Q: The target is a DUF488 domain-containing protein: MGVRVVQLGSPRAAGEGTRIGTVRRPPRGVPKERFAADGWYDVWYPNLAPSAETMKQGQGAETEAAWNAFVRKYRGEMKVPENDRTLDVLAALSHHADFSVGCYCDNEARCHRSVLRALLAEKGAVIAPAP

The starting antibody Fv, numbered sequentially along each chain, is: VH: QVQLVQSGAEVKKPGASVKVSCKASGYTSTSYVMNWMRQAPGQGLEWMGWILALRLLTTYADKFQGRVTFTLDTSISTAYMELSRLRSDDTAVYYCARYDFAHPDEEYWGQGTLVTVSS VL: DVVMTQSPLSLPVTLGQPASISCRSSQSLYYDNGVNRLHWYLQKPGQSPQLLIYLGSERASGVPDRFSGSGSGTDFTLKISRVEAEDVGVYYCMQEYHDPSTFGQGTKLEIK

Predicted structure:
Amino acid sequence: MGVRVVQLGSPRAAGEGTRIGTVRRPPRGVPKERFAADGWYDVWYPNLAPSAETMKQGQGAETEAAWNAFVRKYRGEMKVPENDRTLDVLAALSHHADFSVGCYCDNEARCHRSVLRALLAEKGAVIAPAP
Amino acid sequence: QVQLVQSGAEVKKPGASVKVSCKASGYTSTSYVMNWMRQAPGQGLEWMGWILALRLLTTYADKFQGRVTFTLDTSISTAYMELSRLRSDDTAVYYCARYDFAHPDEEYWGQGTLVTVSS
Amino acid sequence: DVVMTQSPLSLPVTLGQPASISCRSSQSLYYDNGVNRLHWYLQKPGQSPQLLIYLGSERASGVPDRFSGSGSGTDFTLKISRVEAEDVGVYYCMQEYHDPSTFGQGTKLEIK
Repeated sequence: MGVRVVQLGSPRAAGEGTRIGTVRRPPRGVPKERFAADGWYDVWYPNLAPSAETMKQGQGAETEAAWNAFVRKYRGEMKVPENDRTLDVLAALSHHADFSVGCYCDNEARCHRSVLRALLAEKGAVIAPAP
Repeated sequence: QVQLVQSGAEVKKPGASVKVSCKASGYTSTSYVMNWMRQAPGQGLEWMGWILALRLLTTYADKFQGRVTFTLDTSISTAYMELSRLRSDDTAVYYCARYDFAHPDEEYWGQGTLVTVSS
Repeated sequence: DVVMTQSPLSLPVTLGQPASISCRSSQSLYYDNGVNRLHWYLQKPGQSPQLLIYLGSERASGVPDRFSGSGSGTDFTLKISRVEAEDVGVYYCMQEYHDPSTFGQGTKLEIK
């Protein structure tokens, strides 16, 4: 039980539950019929992704300072009441259900899913261990 | 700075097979798709299918199902397309094209491989 | 298979003037939240195709802002606000919503 933070498109873990695509755009080039079967996501929820502008800053961050600036901006976007309350709900549900959130890139440490992991933990979520 | 370099032109007889290679250089990622397309002389583009690198999942267009195989050798960053039981209407330029799912705005194409099937 | 129909198939344009290419799909390509599963490519003479527009309206890296994509559902348009000599080639729309992915017939853009 708990929330996993995963790379979208990776094999599903046993007991992972519903995979939530917290990304701004669906996987390019993948037919919709293959989204769940190929492990992309079961539900698309772009509201928890960085805005287009903020995403560009994170992708272009080549220094620790630039990355930290992206993190602050993304955290600010997640404080908007709709997002903040959604994170509260997900953190609460992590005590009673299995589900996951994620994004596409290989390196979690340079992807917004690392910040999403921290945000959920701060709200008291049960974070399932990496597979 | 990703570059895709394909194997050279081939001439084949009907009934033979051809295997086209597509070698990537530059940054390596595991979250990408390699598409295969072809273009007959004077004609438009035709999608043949793709291979998903992360899980080695393949999708083939129905027209090619049973005749085409996509493989990936990650140790040498090379994708392969093998087309069997060649016919004269398989004469085309074959292209590989790839993009990373984290960078959908960047797509890289090989230079194309002419395959000529003649009796 | 989803049929992608482009018009016009041949497009002579005066240098510096706008150009517009239409693409119609036989089935809806609308996914969700304003996202359409359609791309535009340019194949310059003697070259491999290159991505111009993805997901209906997103410009690919390095593509000038004189190129724009619009439309939704079954009807899509690629616009070039001012045609330059380097824009000569064949333009293709391509759908990725339904298996198999399919291309339009191509639109040949020429400077007259």

A: All structures and binding effects here are computed predictions, with no experimental measurements behind them.

Q: What does VH S31Y do?

A: VH Ser31, in CDR-H1, hydrogen-bonds to the backbone of target Tyr104. Predicted binding is essentially unchanged, so the start remains the working design. Tyrosine keeps that bond, adds one to the backbone of target Leu8, and lies against target Gln7, Trp40, Tyr104 and Asp106. However, VH Thr30 loses its bonds to target Asp106, which may cancel the benefit.

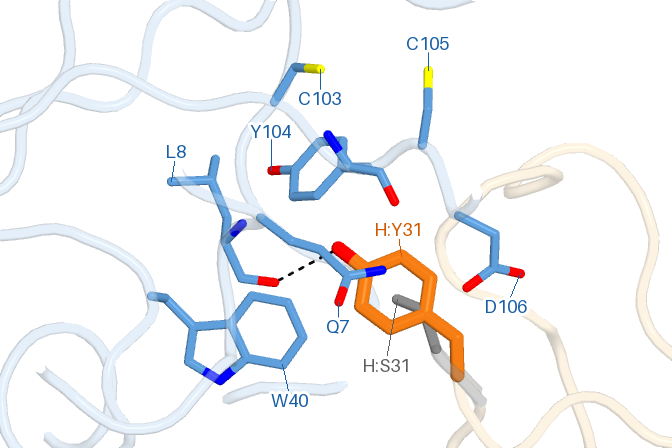
VH S31Y near target Gln7, Leu8, Trp40, Tyr104 and Asp106, with the old side chain gray, the new one orange and target residues blue. Each close-up shows one of several predicted models, with close polar atoms joined by dashes; the text follows the consensus of the predictions, so the two can differ.

Q: And VH Y99I, in CDR-H3?

A: VH Tyr99 rests against target Arg28 and hydrogen-bonds to the backbone there and at Gly29. The mutation brings a predicted gain and enters the working design. Isoleucine still touches target Arg28, now joined by VL Leu51, although the tyrosine's bonds disappear, as do those from VL His39 and VL Tyr41 to that arginine. A smaller hydrophobic residue may let the arginine settle better between the chains.

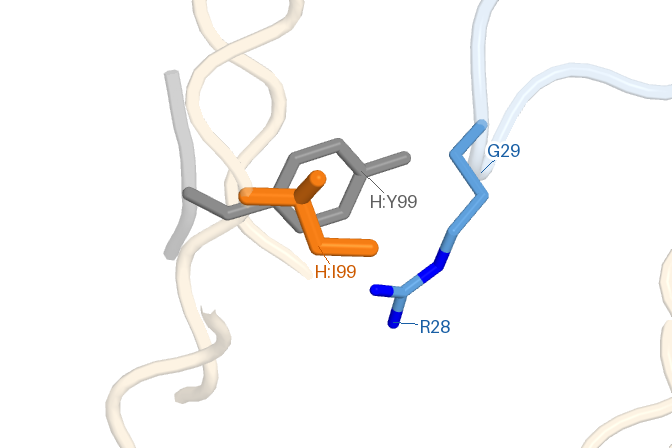
VH Y99I beside target Arg28 and Gly29.

Q: What about VH T30H/T58E with VL R37W?

A: VH Thr30 bonds to target Asp106 through both backbone and side chain, while VH Thr58 only grazes target Arg34. VL Arg37, in CDR-L1, contacts target Pro26 and Phe35 and bonds to the target backbone at Pro27 and Val30. Together the mutations give a predicted loss and are dropped. VH His30 keeps only the backbone bond, VH Glu58 has no lasting contact, and VL Trp37 meets target Pro26, Pro27, Lys32 and Phe35. Tryptophan may crowd its neighbors, since VL Tyr31 leaves target Phe35, but no single mutation can be blamed.

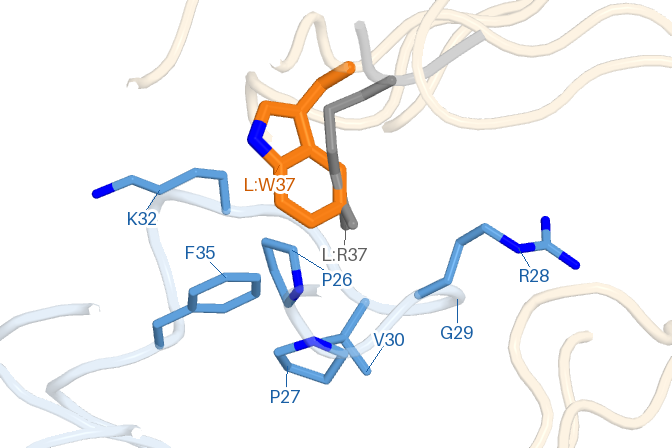
VL R37W among target Pro26, Pro27, Val30, Lys32 and Phe35.

Q: How does VH S29H fare?

A: VH Ser29 only brushes target Asp106. The prediction stays level, and serine is retained. Histidine makes equally little contact, suggesting that this CDR-H1 position is peripheral.

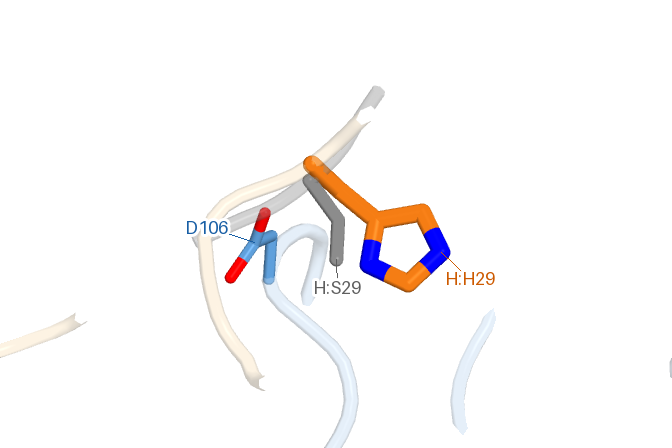
VH S29H near target Asp106.

Q: What happens with VL Y97F, in CDR-L3?

A: VL Tyr97 leans on target Lys32, and their backbones share a hydrogen bond. No appreciable change is predicted, so tyrosine stays. Phenylalanine preserves both interactions, implying that the hydroxyl contributes little.

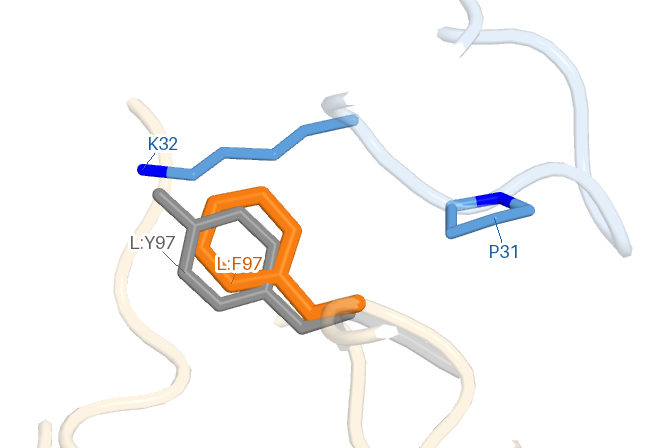
VL Y97F beside target Pro31 and Lys32.

Q: And VH R55W, in CDR-H2?

A: VH Arg55 lies along target Ser10 and Pro11 and bonds to the backbone of target Asp38. The predicted loss is large, and arginine is kept. Tryptophan touches all of these and target Gly9, but bonds to the Gly9 backbone instead. A rigid ring probably cannot replace arginine's flexible reach and positive charge near the acidic target Asp38.

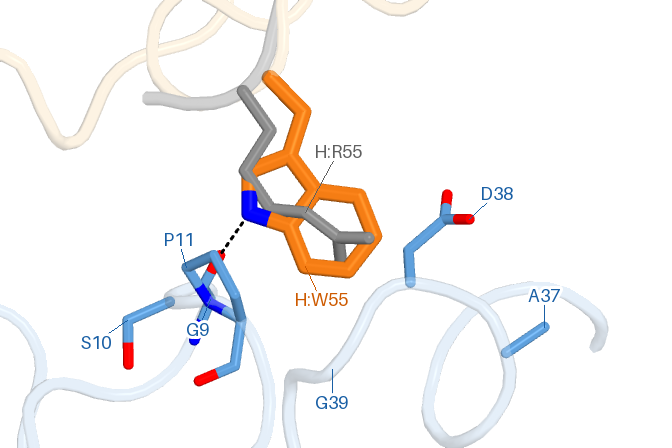
VH R55W with target Gly9, Ser10, Pro11 and Asp38.

Q: What comes of VH V33E with VL Y31L/D32L?

A: VH Val33 scarcely reaches target Arg28 and Gly29. VL Tyr31 nestles against target Pro26, Phe35 and Trp44 and hydrogen-bonds to target Tyr41, while VL Asp32 also touches target Trp44. This trial ends in a predicted loss and is set aside. The antibody is modelled in a different pose, with VH Glu33 forming salt bridges to target Arg75 and Lys79, VL Leu31 against target Glu77 and Val80, and VL Leu32 without a stable partner. Removing an aromatic anchor or adding a charge could each disfavor the original site.

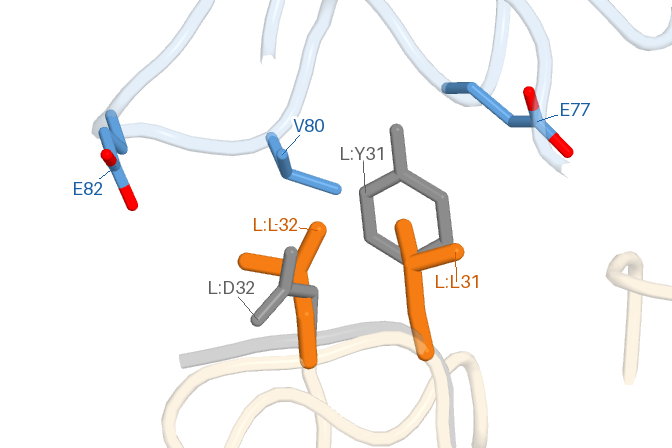
VL Y31L/D32L near target Glu77, Val80 and Glu82, with the old binder overlaid on the new pose.

Q: How about VH T30A/S31T/A102V?

A: VH Thr30 bonds to target Asp106, and VH Ser31 to the backbone of target Tyr104. VH Ala102, in CDR-H3, touches target Cys105 and bonds through its backbone to target Gln59. A loss is predicted, so none is adopted. VH Ala30 and Thr31 give up their hydrogen bonds, though the threonine contacts target Cys105 and Asp106. VH Val102 keeps alanine's contacts and adds target Tyr104. The missing bonds may contribute, as may a lost salt bridge between VL Glu58 and target Arg24.

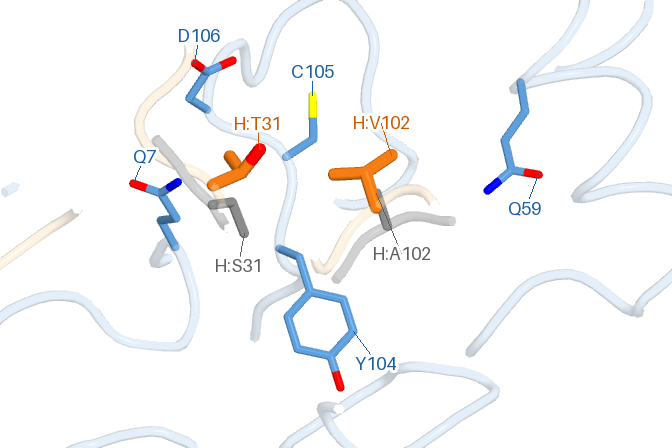
VH S31T/A102V with target Gln59, Tyr104, Cys105 and Asp106.

Q: What does VH T30Y do alone?

A: VH Thr30 holds target Asp106 by backbone and side-chain hydrogen bonds. The predicted effect is neutral, and threonine remains. Tyrosine keeps just the backbone bond, so threonine's hydroxyl seems dispensable and is unlikely by itself to explain the earlier losses.

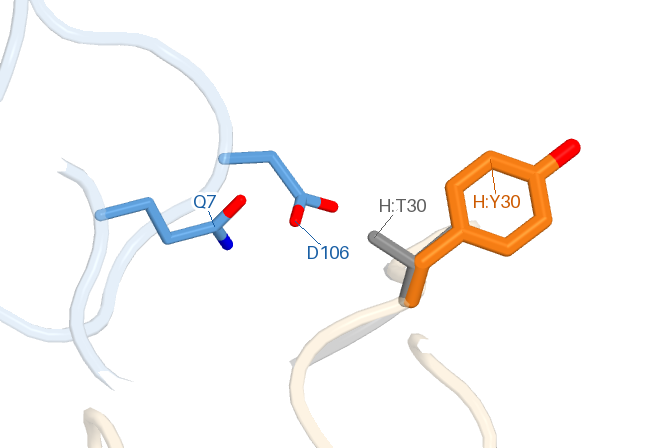
VH T30Y near target Gln7 and Asp106.

Q: And VH R55N?

A: VH Arg55 spans from target Ser10 and Pro11 to the backbone of target Asp38. Shortening it causes a predicted loss, so the working design stands. Asparagine merely skims target Gly9. With both a bulky aromatic and a small polar replacement falling short, the site appears to prefer arginine's combination of length and charge.

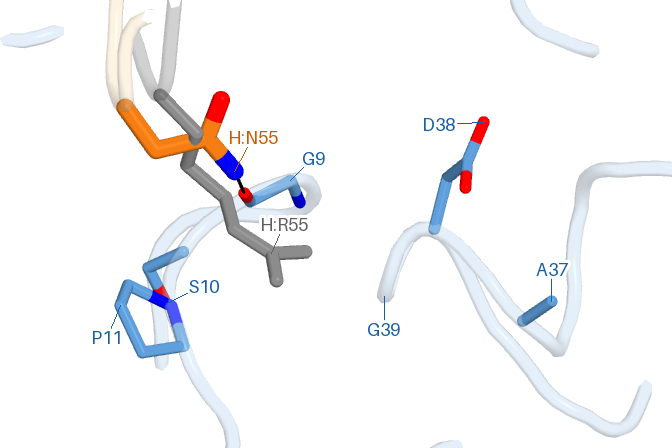
VH R55N with target Gly9, Ser10, Pro11 and Asp38.

Q: What about VL D99L?

A: VL Asp99, in CDR-L3, sits against target Pro31. Predicted binding holds steady, and the mutation is not kept. Leucine maintains that contact and bonds through its backbone to target Glu33, suggesting that a negative charge is unnecessary here.

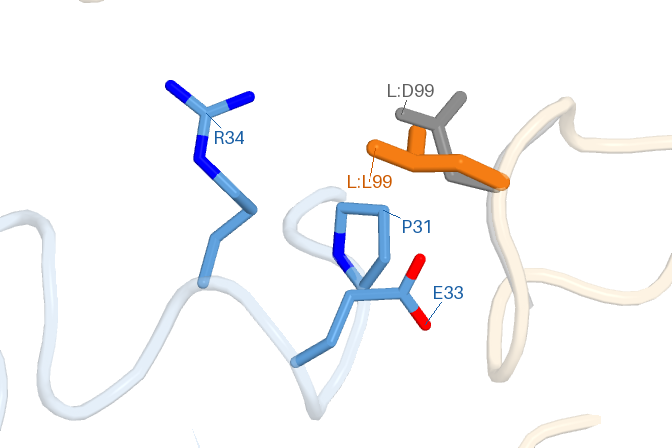
VL D99L beside target Pro31, Glu33 and Arg34.

Q: How does VL R37M turn out?

A: VL Arg37 touches target Pro26 and Phe35 and bonds to the target backbone at Pro27 and Val30. The result is a predicted gain, carried into the working design. Methionine forgoes those bonds and fits against target Pro26, Lys32 and Phe35, while VH Val33 and Asn35 pick up contacts around target Gly29. A flexible, uncharged chain may suit this largely nonpolar patch, avoiding both the cost of burying arginine and the bulk of tryptophan.

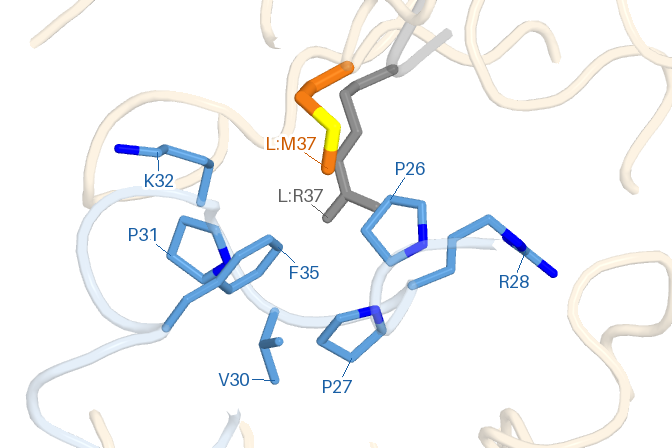
VL R37M among target Pro26, Pro27, Val30, Lys32 and Phe35.

Q: What happens with VH S31N plus VL E96T/D99S?

A: VH Ser31 bonds to the backbone of target Tyr104, and VL Glu96 to the target backbone at Gly29 and Lys32. VL Asp99 now contacts target Pro31 and Glu33 and forms a salt bridge with target Arg34. The combination yields a predicted gain and becomes the working design. VH Asn31 bonds to the target backbone at Leu8 and Tyr104 and touches target Gln7 and Trp40. VL Thr96 rests on target Gly29, and VL Ser99 on target Pro31. Asparagine may help by reaching much of what tyrosine does at this position without disturbing VH Thr30, but its effect cannot be separated from removing the VL charges.

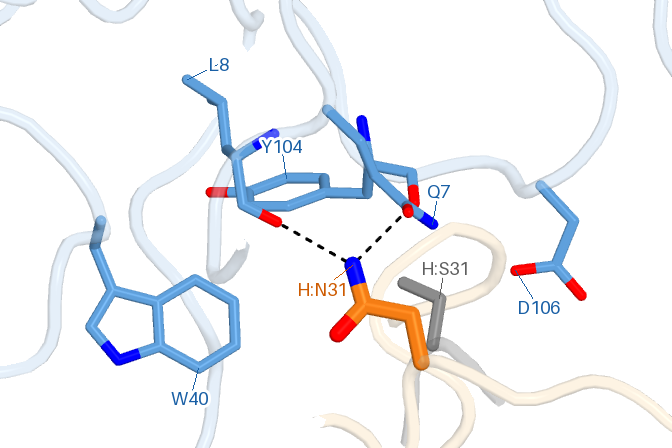
VH S31N with target Gln7, Leu8, Trp40, Tyr104 and Asp106.

Q: And VH A102Y?

A: VH Ala102 touches target Cys105, and its backbone bonds to target Gln59. Neither gain nor loss is evident in the prediction, so alanine stays. Tyrosine retains both interactions and lays its ring against target Met55 and Gln59. The contacts do not explain why this brings no benefit.

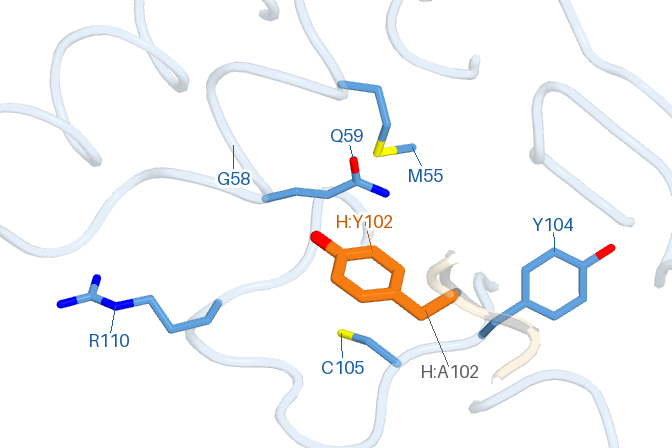
VH A102Y near target Met55, Gln59 and Cys105.

Q: What does VH F101P do?

A: VH Phe101, in CDR-H3, sits among target Pro27, Val30, Trp40 and Tyr104. Replacing it produces a predicted loss, and phenylalanine is retained. Proline keeps the other partners but no longer reaches target Val30. It probably fills this hydrophobic pocket less well and may also constrain the loop.

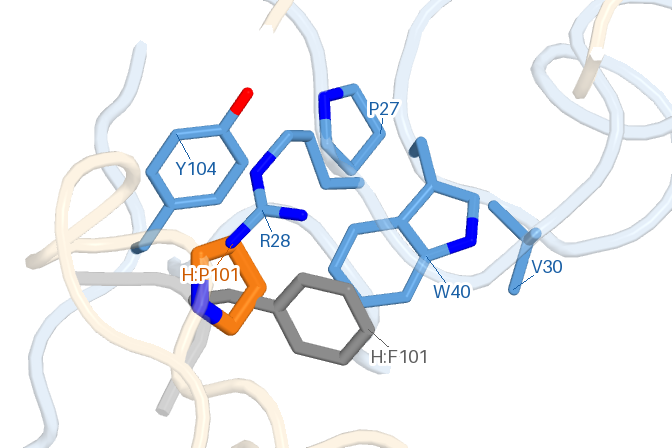
VH F101P among target Pro27, Val30, Trp40 and Tyr104.

Q: Which design ranks best overall?

A: The one carrying VH S31N/Y99I and VL R37M/E96T/D99S, a large predicted gain over the start with a confidently modelled interface: VH: QVQLVQSGAEVKKPGASVKVSCKASGYTSTNYVMNWMRQAPGQGLEWMGWILALRLLTTYADKFQGRVTFTLDTSISTAYMELSRLRSDDTAVYYCARIDFAHPDEEYWGQGTLVTVSS VL: DVVMTQSPLSLPVTLGQPASISCRSSQSLYYDNGVNMLHWYLQKPGQSPQLLIYLGSERASGVPDRFSGSGSGTDFTLKISRVEAEDVGVYYCMQTYHSPSTFGQGTKLEIK

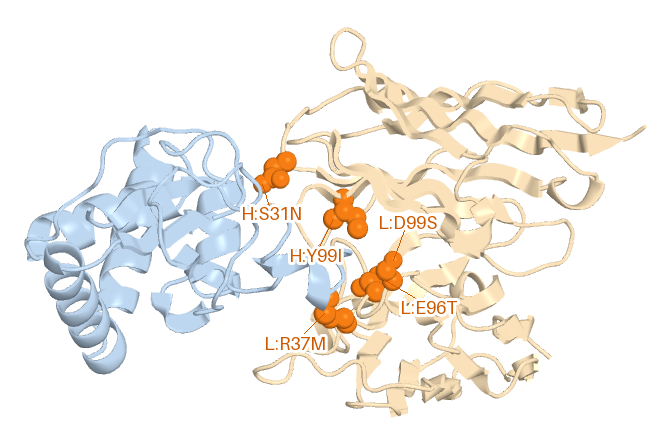
The whole final complex, with the target pale blue, the binder pale orange and side chains that differ from the start as orange spheres.

Q: What does this target want from a binder?

A: The predictions favor nonpolar side chains around the target stretch from Pro26 to Phe35: isoleucine at VH 99 and methionine at VL 37, even at the expense of hydrogen bonds, and phenylalanine at VH 101. They also favor a long, positive arginine at VH 55 and, as a set, asparagine at VH 31 with small, uncharged polar residues at VL 96 and 99.

The modelled interface further rests on the aromatic VL Tyr31 and on acidic partners for target arginines, VH Glu107 for Arg28 and VL Glu58 for Arg24 and Arg25, though none of these is varied alone. Extra bulk at VH 29, 30, 31 or 102 offers no predicted advantage. The predictions argue against tryptophan or asparagine at VH 55, proline at VH 101, and pairing leucines at VL 31 and 32 with glutamate at VH 33.